Scientist: The target is a pyridoxamine 5'-phosphate oxidase N-terminal domain-containing protein from unclassified Chloroflexota, possibly just one domain: MSQVDRPSMPPGYGLKPPSEGHGLLSWDFLRTRMEEAHNYWLVTTSANGLPHAAPVWGLWHRDAFYFSTDPSSRKGRNIALGRQVVVHLESGDEVAIVEGRPERVQENELLDQLDALYFRKYAFHLKGTPTYRVLPAKAFAWLEADFTGSATRWRLRA

The starting design is a 66-residue minibinder: MKEDEKRYKKFKEVLKKYGKDVGMTDEEVEKYAKELLEDFIEAKEKFGKTFSVTRTAKNFIRMKYY

Structure prediction before any mutation:
């Protein structure tokens, strides 16, 4: 199942034990920040292995990230390769990072729910634009002000 | 109605301005503006002053082209 610990770091970083400092951050810390953000960074990888980063609009819903894009966009073409992506917030001070492989949402009932949520958040209807779900495989969070006492890793899926 | 037409015209102007970077043609601007008109009216009705034509157009371009 899920495992929560400190991220792996070189010995010189001085990470504190999970019970010291702020301790391990809660999933609620991640969830709240992922829900509240207006813009997200999506990082994808091209066929040649080159990174691509673009800001996206999106939704955090039921512990997954949802975003929509045309399949012919750069990120759409990269996603079609079936590789893992990274989604992260704008802030380097309150950090949240989610890693996972996007899967196209095909359930009509879920698509209707997501469109309603997206319209409430952004005043924009998705209108059949493909929507993708990033179910977290790993996630990270930390506070810049206390990196060694707050850094947290979730390992949710192998 | 006149406010809806004004916002619609603004939406086309923003698409044209920012669409140049992605090669969006005048024909595509007209096409997308027409396709989104009813959503535009709904968004303005439900969100009023908080509805941003510029933000919407930029996101649409990002969705389609980036």
């Amino acid at each position: 199942m899920s495992q929560v610990d400190r991220p792996s770091m070189p010995p010189g970083y001085g990470l504190k034990p999970p019970s010291e400092g702020h301790g391990l951050l809660s999933w609620d810390f991640l969830r709240t920040r992922m829900e509240e953000a207006h813009n997200y960074w999506l990082v994808t990888t091209s066929a040649n292995g080159l990174p691509h980063a673009a800001p996206v609009w999106g939704l955090w819903h039921r512990d997954a990230f949802y975003f929509s894009t045309d399949p012919s966009s750069r990120k759409g073409r990269n996603i079609a390769l079936g590789r893992q992506v990274v989604v992260h917030l704008e802030s380097g001070d309150e950090v949240a990072i989610v890693e996972g492989r996007p899967e196209r949402v095909q359930e009509n009932e879920l698509l209707d729910q997501l469109d309603a949520l997206y319209f409430r958040k952004y005043a924009f209807h998705l209108k059949g634009t493909p929507t993708y779900r990033v179910l977290p495989a790993k996630a990270f969070a930390w506070l810049e002000a206390d990196f060694t006492g707050s850094a947290t890793r979730w390992r949710l899926r192998a | 109605m006149k406010e809806d037409e004004k916002r619609y015209k603004k939406f086309k102007e923003v698409l044209k301005k920012y669409g140049k970077d992605v090669g969006m043609t005048d024909e595509e601007v007209e096409k997308y503006a027409k396709e989104l008109l009813e959503d535009f009216i709904e968004a303005k009705e439900k969100f009023g002053k908080t509805f941003s034509v510029t933000r919407t157009a930029k996101n649409f371009i990002r969705m389609k082209y980036y």

How does it sit?

Colleague: Its second helix lies along the target's stretch from Phe119 to Lys127. Its third helix and tail meet the target's Trp57, Phe124 and residues from Ser68 to Lys75. All the structures and changes in binding here are computed predictions, not measurements.

Scientist: What happens with Asp39 to Met plus Phe47 to Tyr? Asp39 touches target His125 and forms a salt bridge with Lys127, while Phe47 rests against target Phe119, Arg120 and Ala123.

Colleague: The pair gives a large predicted gain and becomes the running best. Met39 lies against target Phe124 and His125, and Tyr47 keeps Phe119 and Arg120. Binder Leu36 and Phe40 also join the interface. Nonpolar packing may be worth more here than the salt bridge, though this variant cannot separate the mutations.

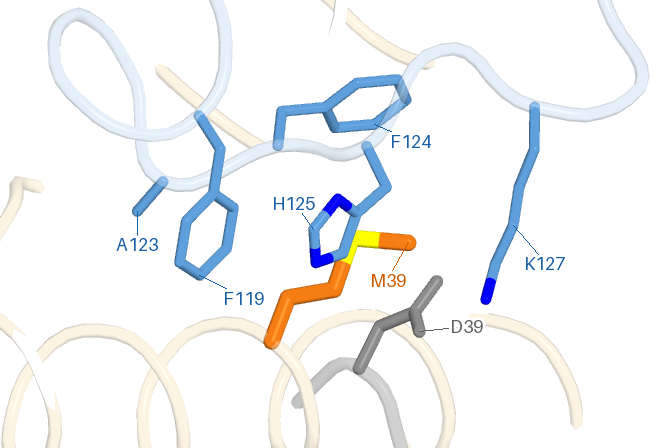
Asp39 to Met near target Phe124, His125 and Lys127, with the old side chain gray, the new one orange and target residues blue. Each close-up shows one of several predicted models, with close polar atoms joined by dashes; the text counts only contacts that most of the models share.

Scientist: And Thr56 to Glu? The threonine only grazes target Trp57, Tyr122 and Phe124.

Colleague: That is predicted to be strongly deleterious, and no reliable binding arrangement emerges. A longer, charged side chain probably fits poorly among those aromatic rings.

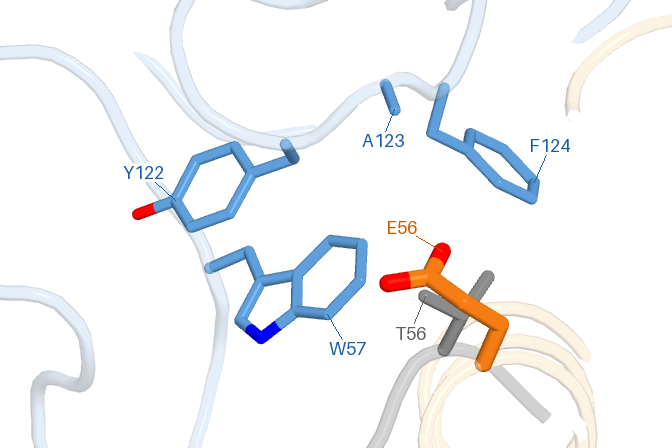
Thr56 to Glu, with target Trp57, Tyr122 and Phe124.

Scientist: What about Arg55 to Glu? The arginine leans on target His38 and hydrogen-bonds to it.

Colleague: It is predicted to be beneficial and joins the running best. Glu55 keeps both interactions and adds contact with target Trp57. A carboxylate may be a better partner for the histidine.

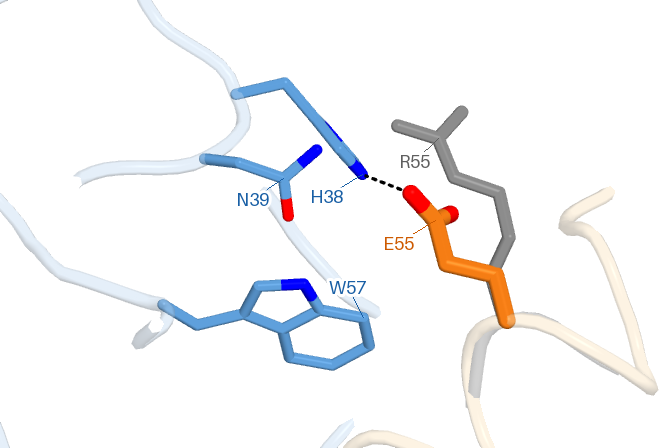
Arg55 to Glu, with target His38, Asn39 and Trp57.

Scientist: Suppose we take Thr56 to Ser, now that the threonine rests against target Trp57?

Colleague: The result is a large predicted loss. Ser56 merely brushes target Trp57 and Tyr122, and binder Phe40 loses target Ala123. Serine lacks threonine's methyl group, so together with the glutamate result this suggests a site that favors a compact, partly nonpolar side chain.

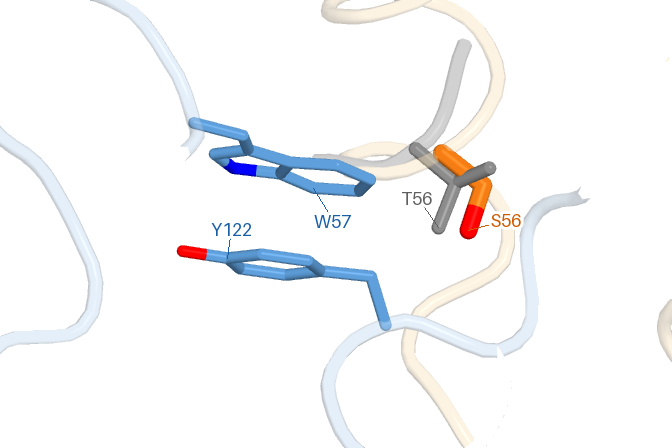
Thr56 to Ser, with target Trp57 and Tyr122.

Scientist: How does Tyr47 to Leu fare with Phe51 to Glu? Tyr47 contacts target Phe119 and Arg120, and Phe51, in a loop, contacts target Tyr122 and Ala123.

Colleague: Together they are predicted to be strongly deleterious. The binder shifts, leaving Leu47 against target Phe119 and Ala123 and Glu51 without a lasting partner. Binder Glu55 also loses its hydrogen bond to target His38. Removing two rings at once may unseat this end of the interface.

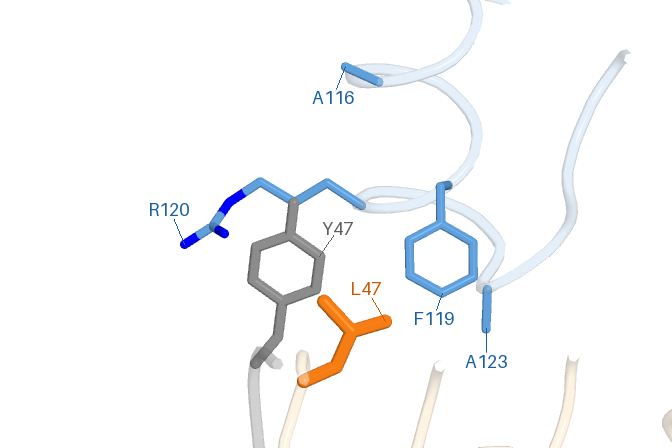
Tyr47 to Leu, with target Phe119, Arg120 and Ala123.

Scientist: Consider Arg7 to Tyr, Thr56 to Ser and Asn59 to His. Arg7, in the first helix, has no consistent contact with the target, while the other two touch its Trp57.

Colleague: This variant shows a large predicted loss. Tyr7 stays out of the interface and Ser56 makes only glancing contact. His59 meets target Trp57 and Phe124 and hydrogen-bonds to Tyr118. The serine is a likely cause, since it brings a large predicted loss by itself.

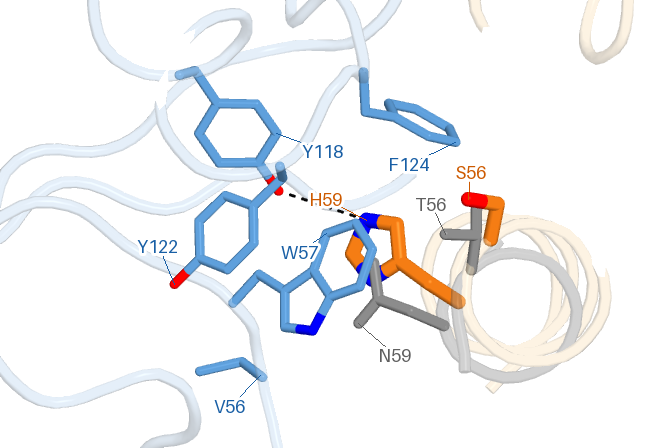
Asn59 to His and Thr56 to Ser, with target Trp57, Tyr118 and Phe124.

Scientist: What about Phe51 to Glu, Asn59 to His and Met63 to Arg? Phe51 touches target Tyr122 and Ala123, and Asn59 touches target Trp57. Met63 sits among target Ser68, Tyr118, Phe124 and Thr129, its backbone hydrogen-bonded to Thr69 and Asp70.

Colleague: The combination is predicted to be beneficial, and all three enter the running best. Glu51 hydrogen-bonds to target His38 and touches Trp57, taking over from binder Glu55. His59 again reaches target Trp57, Phe124 and Tyr118. Arg63 keeps the backbone bonds and adds hydrogen bonds to target Ser68, Thr129 and the backbone of Leu126 and Lys127.

Arginine's several donors plausibly suit this polar site, but no mutation earns individual credit. Glu51 and His59 both appear in earlier predicted losses, so accompanying mutations matter.

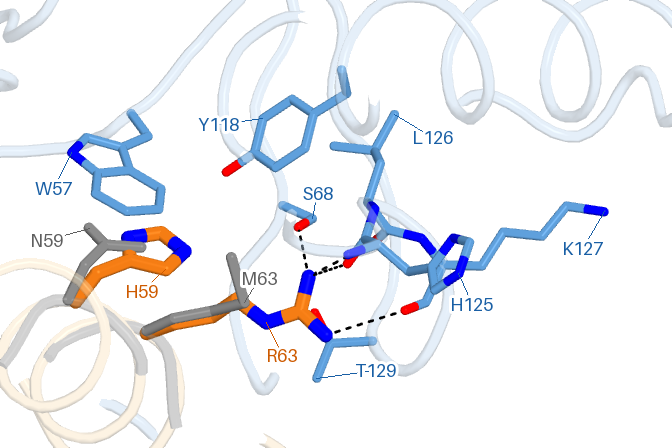
Met63 to Arg and Asn59 to His, with target Trp57, Ser68, Tyr118, Leu126, Lys127 and Thr129.

Scientist: And Glu42 to Asp with Tyr47 to Asp? Both old residues touch target Phe119. Glu42 also hydrogen-bonds to target His125, and Tyr47 meets target Arg120.

Colleague: A large predicted loss follows. Asp42 hardly reaches either former partner, and Asp47 only skims target Arg120. Aspartate seems too short and polar to cover target Phe119, which binder Met39 also loses.

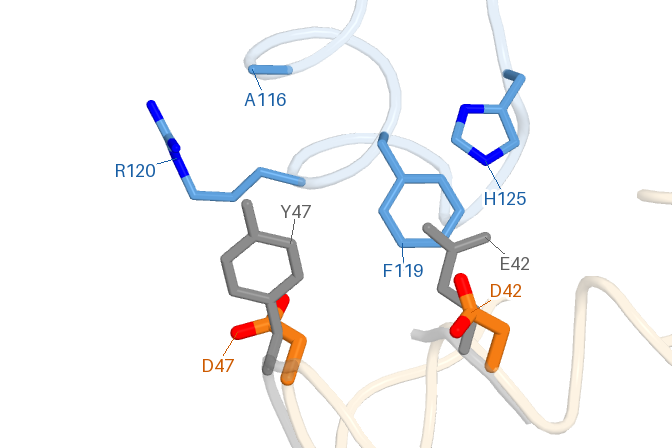
Glu42 to Asp and Tyr47 to Asp, with target Phe119, Arg120 and His125.

Scientist: What do Thr50 to Val and Lys64 to Phe do? Thr50 just brushes target Ala123, and Lys64 lightly touches target Asp70, Ser72 and Ser73.

Colleague: They are predicted to be strongly deleterious. Val50 remains marginal, and Phe64 settles against target Asp70 and Thr129. Binder Arg63 gains a hydrogen bond to target Tyr118 but loses those to Ser68 and the Lys127 backbone. The ring may disturb that network, though the valine could contribute too.

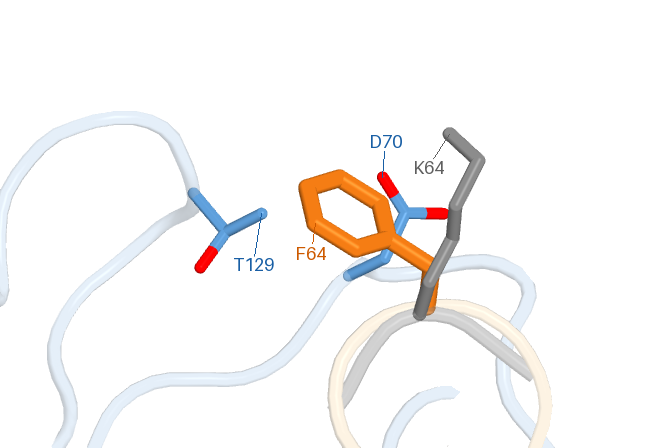
Lys64 to Phe, with target Asp70 and Thr129.

Scientist: Take Leu36 to Ala, Glu42 to Phe and Glu51 to Ala. On the target, Leu36 touches Phe124, Glu42 engages Phe119 and His125, and Glu51 engages His38 and Trp57.

Colleague: That comes out as a large predicted loss. Ala36 loses contact, Phe42 keeps only target Phe119, and Ala51 grazes target Tyr122 and Ala123. Binder Glu55 recovers its bond to target His38, apparently too little to offset the lost packing and both glutamates' hydrogen bonds.

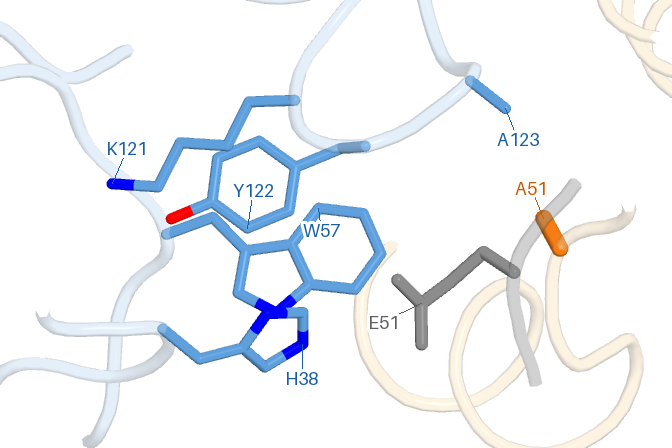
Glu51 to Ala, with target His38, Trp57, Tyr122 and Ala123.

Scientist: What about Tyr47 to Phe alone, where the tyrosine lies against target Phe119 and Arg120?

Colleague: It is predicted to be neutral, and the running best keeps tyrosine. Phe47 holds both contacts, so the hydroxyl looks dispensable. This hints that Met39 supplies the earlier predicted gain, although the surrounding sequence now differs.

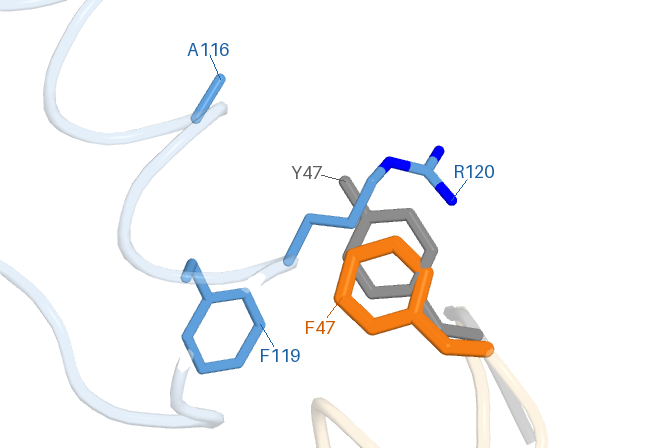
Tyr47 to Phe, with target Ala116, Phe119 and Arg120.

Scientist: How about Leu36 to Phe, Glu42 to Ser and Glu51 to Asp? Leu36 meets target Phe124, and the glutamates hydrogen-bond to target His125 and His38, respectively.

Colleague: The set is predicted to be strongly deleterious. Phe36 still meets target Phe124 and Ser42 still touches Phe119, but both histidine bonds vanish. Asp51 makes only faint contact with target Tyr122 and Ala123. It keeps the charge, so reach may matter, though no mutation is isolated.

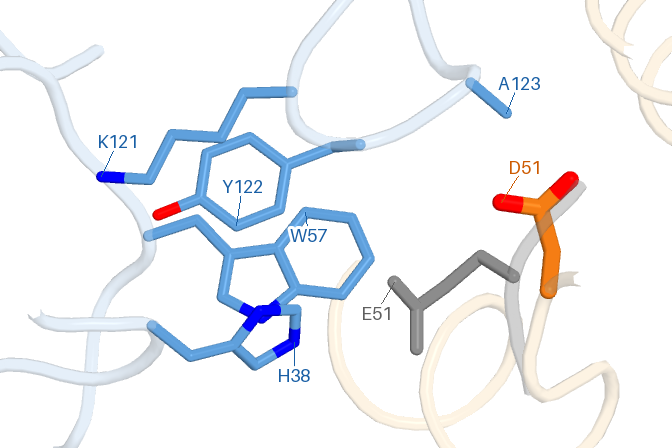
Glu51 to Asp, with target His38, Trp57, Tyr122 and Ala123.

Scientist: And Glu51 to Lys alone, replacing the residue that contacts target His38 and Trp57?

Colleague: There is a clear predicted loss, though not a large one. Lys51 lies against target Tyr122 and Ala123 instead. Binder Glu55 takes back target His38 and Trp57, which may cushion the change. In this setting, glutamate appears to suit the site better than a positive charge.

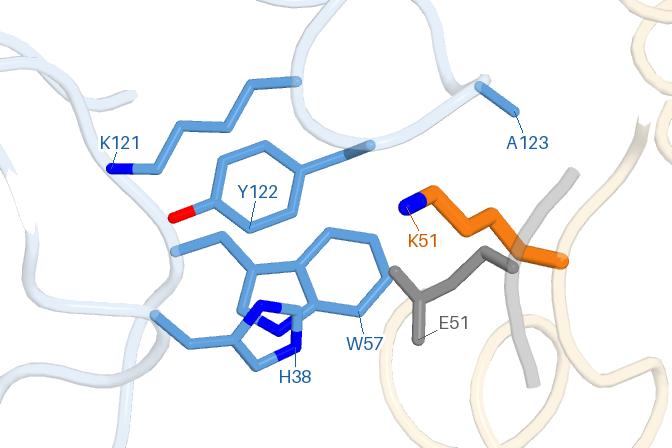
Glu51 to Lys, with target His38, Trp57, Tyr122 and Ala123.

Scientist: What happens with Met39 to Arg, Arg62 to Leu and Arg63 to Leu? Met39 covers target Phe119, Phe124 and His125. Arg62 touches target Pro55, its backbone bonded to Lys75, and Arg63 holds its network around target Ser68 and Thr129.

Colleague: The predicted loss is large, and the binder cannot be placed with confidence. Leucine cannot make arginine's side-chain hydrogen bonds, and Arg39 would bring charge to an aromatic patch. Any of the three could be responsible.

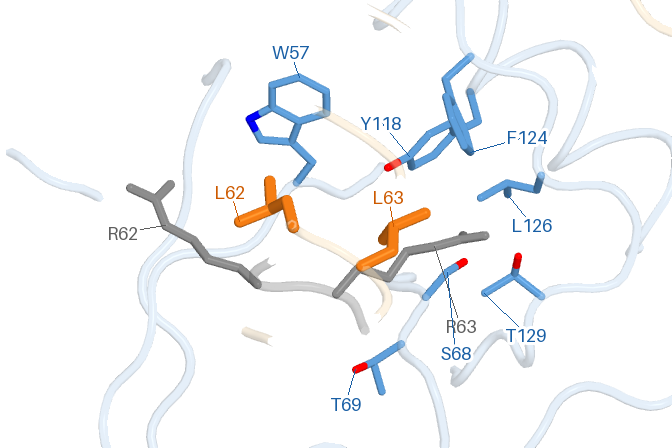
Arg63 to Leu and Arg62 to Leu, with target Ser68, Thr69, Phe124 and Thr129.

Scientist: And Met39 to Ile with His59 to Trp? Met39 spans target Phe119, Phe124 and His125, while His59 touches target Trp57 and Phe124 and hydrogen-bonds to Tyr118.

Colleague: This pair is predicted to be strongly deleterious, with no dependable model of the complex. Branched isoleucine may lack methionine's flexible reach, or tryptophan may be too bulky for the histidine's space.

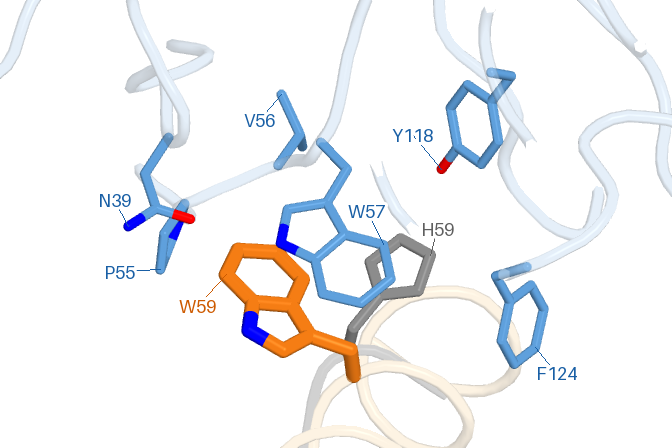
His59 to Trp, with target Trp57, Tyr118 and Phe124.

Scientist: What about Leu36 to Asn and Ala43 to Phe? Leu36 rests on target Phe124, and Ala43 sits against target Phe119 and Ala123.

Colleague: They produce a large predicted loss. Asn36 scarcely contacts target Phe124. Phe43 adds target Arg120, but binder Met39, Phe40 and Glu51 each lose an interaction. The ring may crowd a close fit, or the asparagine may give up needed nonpolar contact.

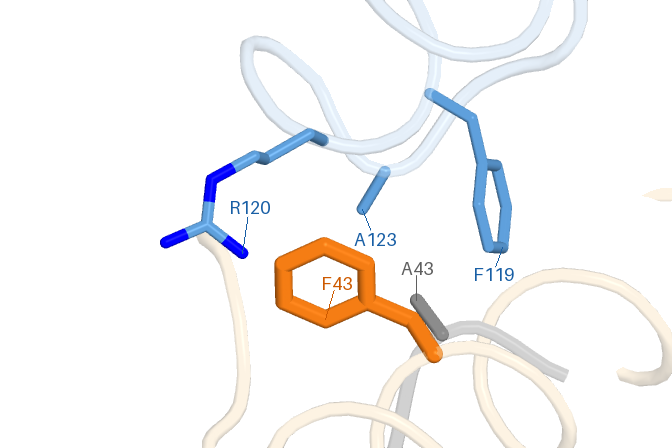
Ala43 to Phe, with target Phe119, Arg120 and Ala123.

Scientist: So which design is best overall?

Colleague: The one carrying Asp39 to Met, Phe47 to Tyr, Phe51 to Glu, Arg55 to Glu, Asn59 to His and Met63 to Arg. It shows a large predicted gain over the start, with a confidently modelled interface: MKEDEKRYKKFKEVLKKYGKDVGMTDEEVEKYAKELLEMFIEAKEKYGKTESVTETAKHFIRRKYY

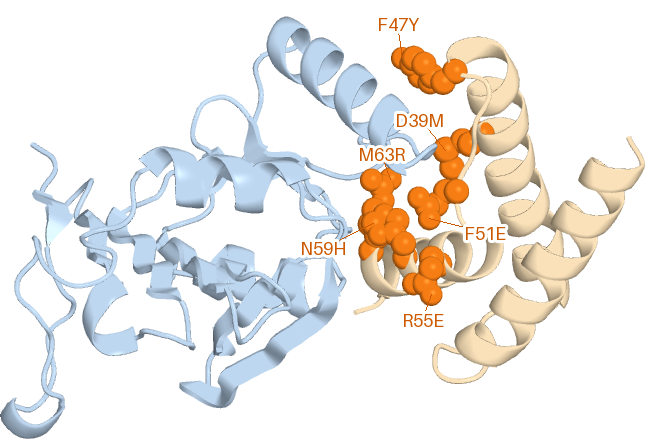
The whole final complex, with the target pale blue, the binder pale orange and side chains that differ from the start as orange spheres.

Scientist: What does this target want from a binder?

Colleague: The predictions favor nonpolar cover over the target's Phe119, Ala123 and Phe124, supplied by binder Leu36, Met39, Phe40, a small Ala43, Phe60 and either Tyr or Phe at 47. They favor binder glutamates at 42 and 51, long enough to reach target His125 and His38, and threonine at 56. Binder His59 pairs with target Tyr118, and Arg63 supplies hydrogen bonds around target Ser68 and Thr129, while binder Arg62 and Tyr66 hold target Lys75 through their backbones.

The clearest things to avoid in the binder are Ser or Glu at 56 and Lys at 51. On weaker evidence, from combined mutations, the predictions also disfavor shortening 42, removing the ring at 47, replacing Met39 or Arg63, and putting bulky rings at 43, 59 or 64.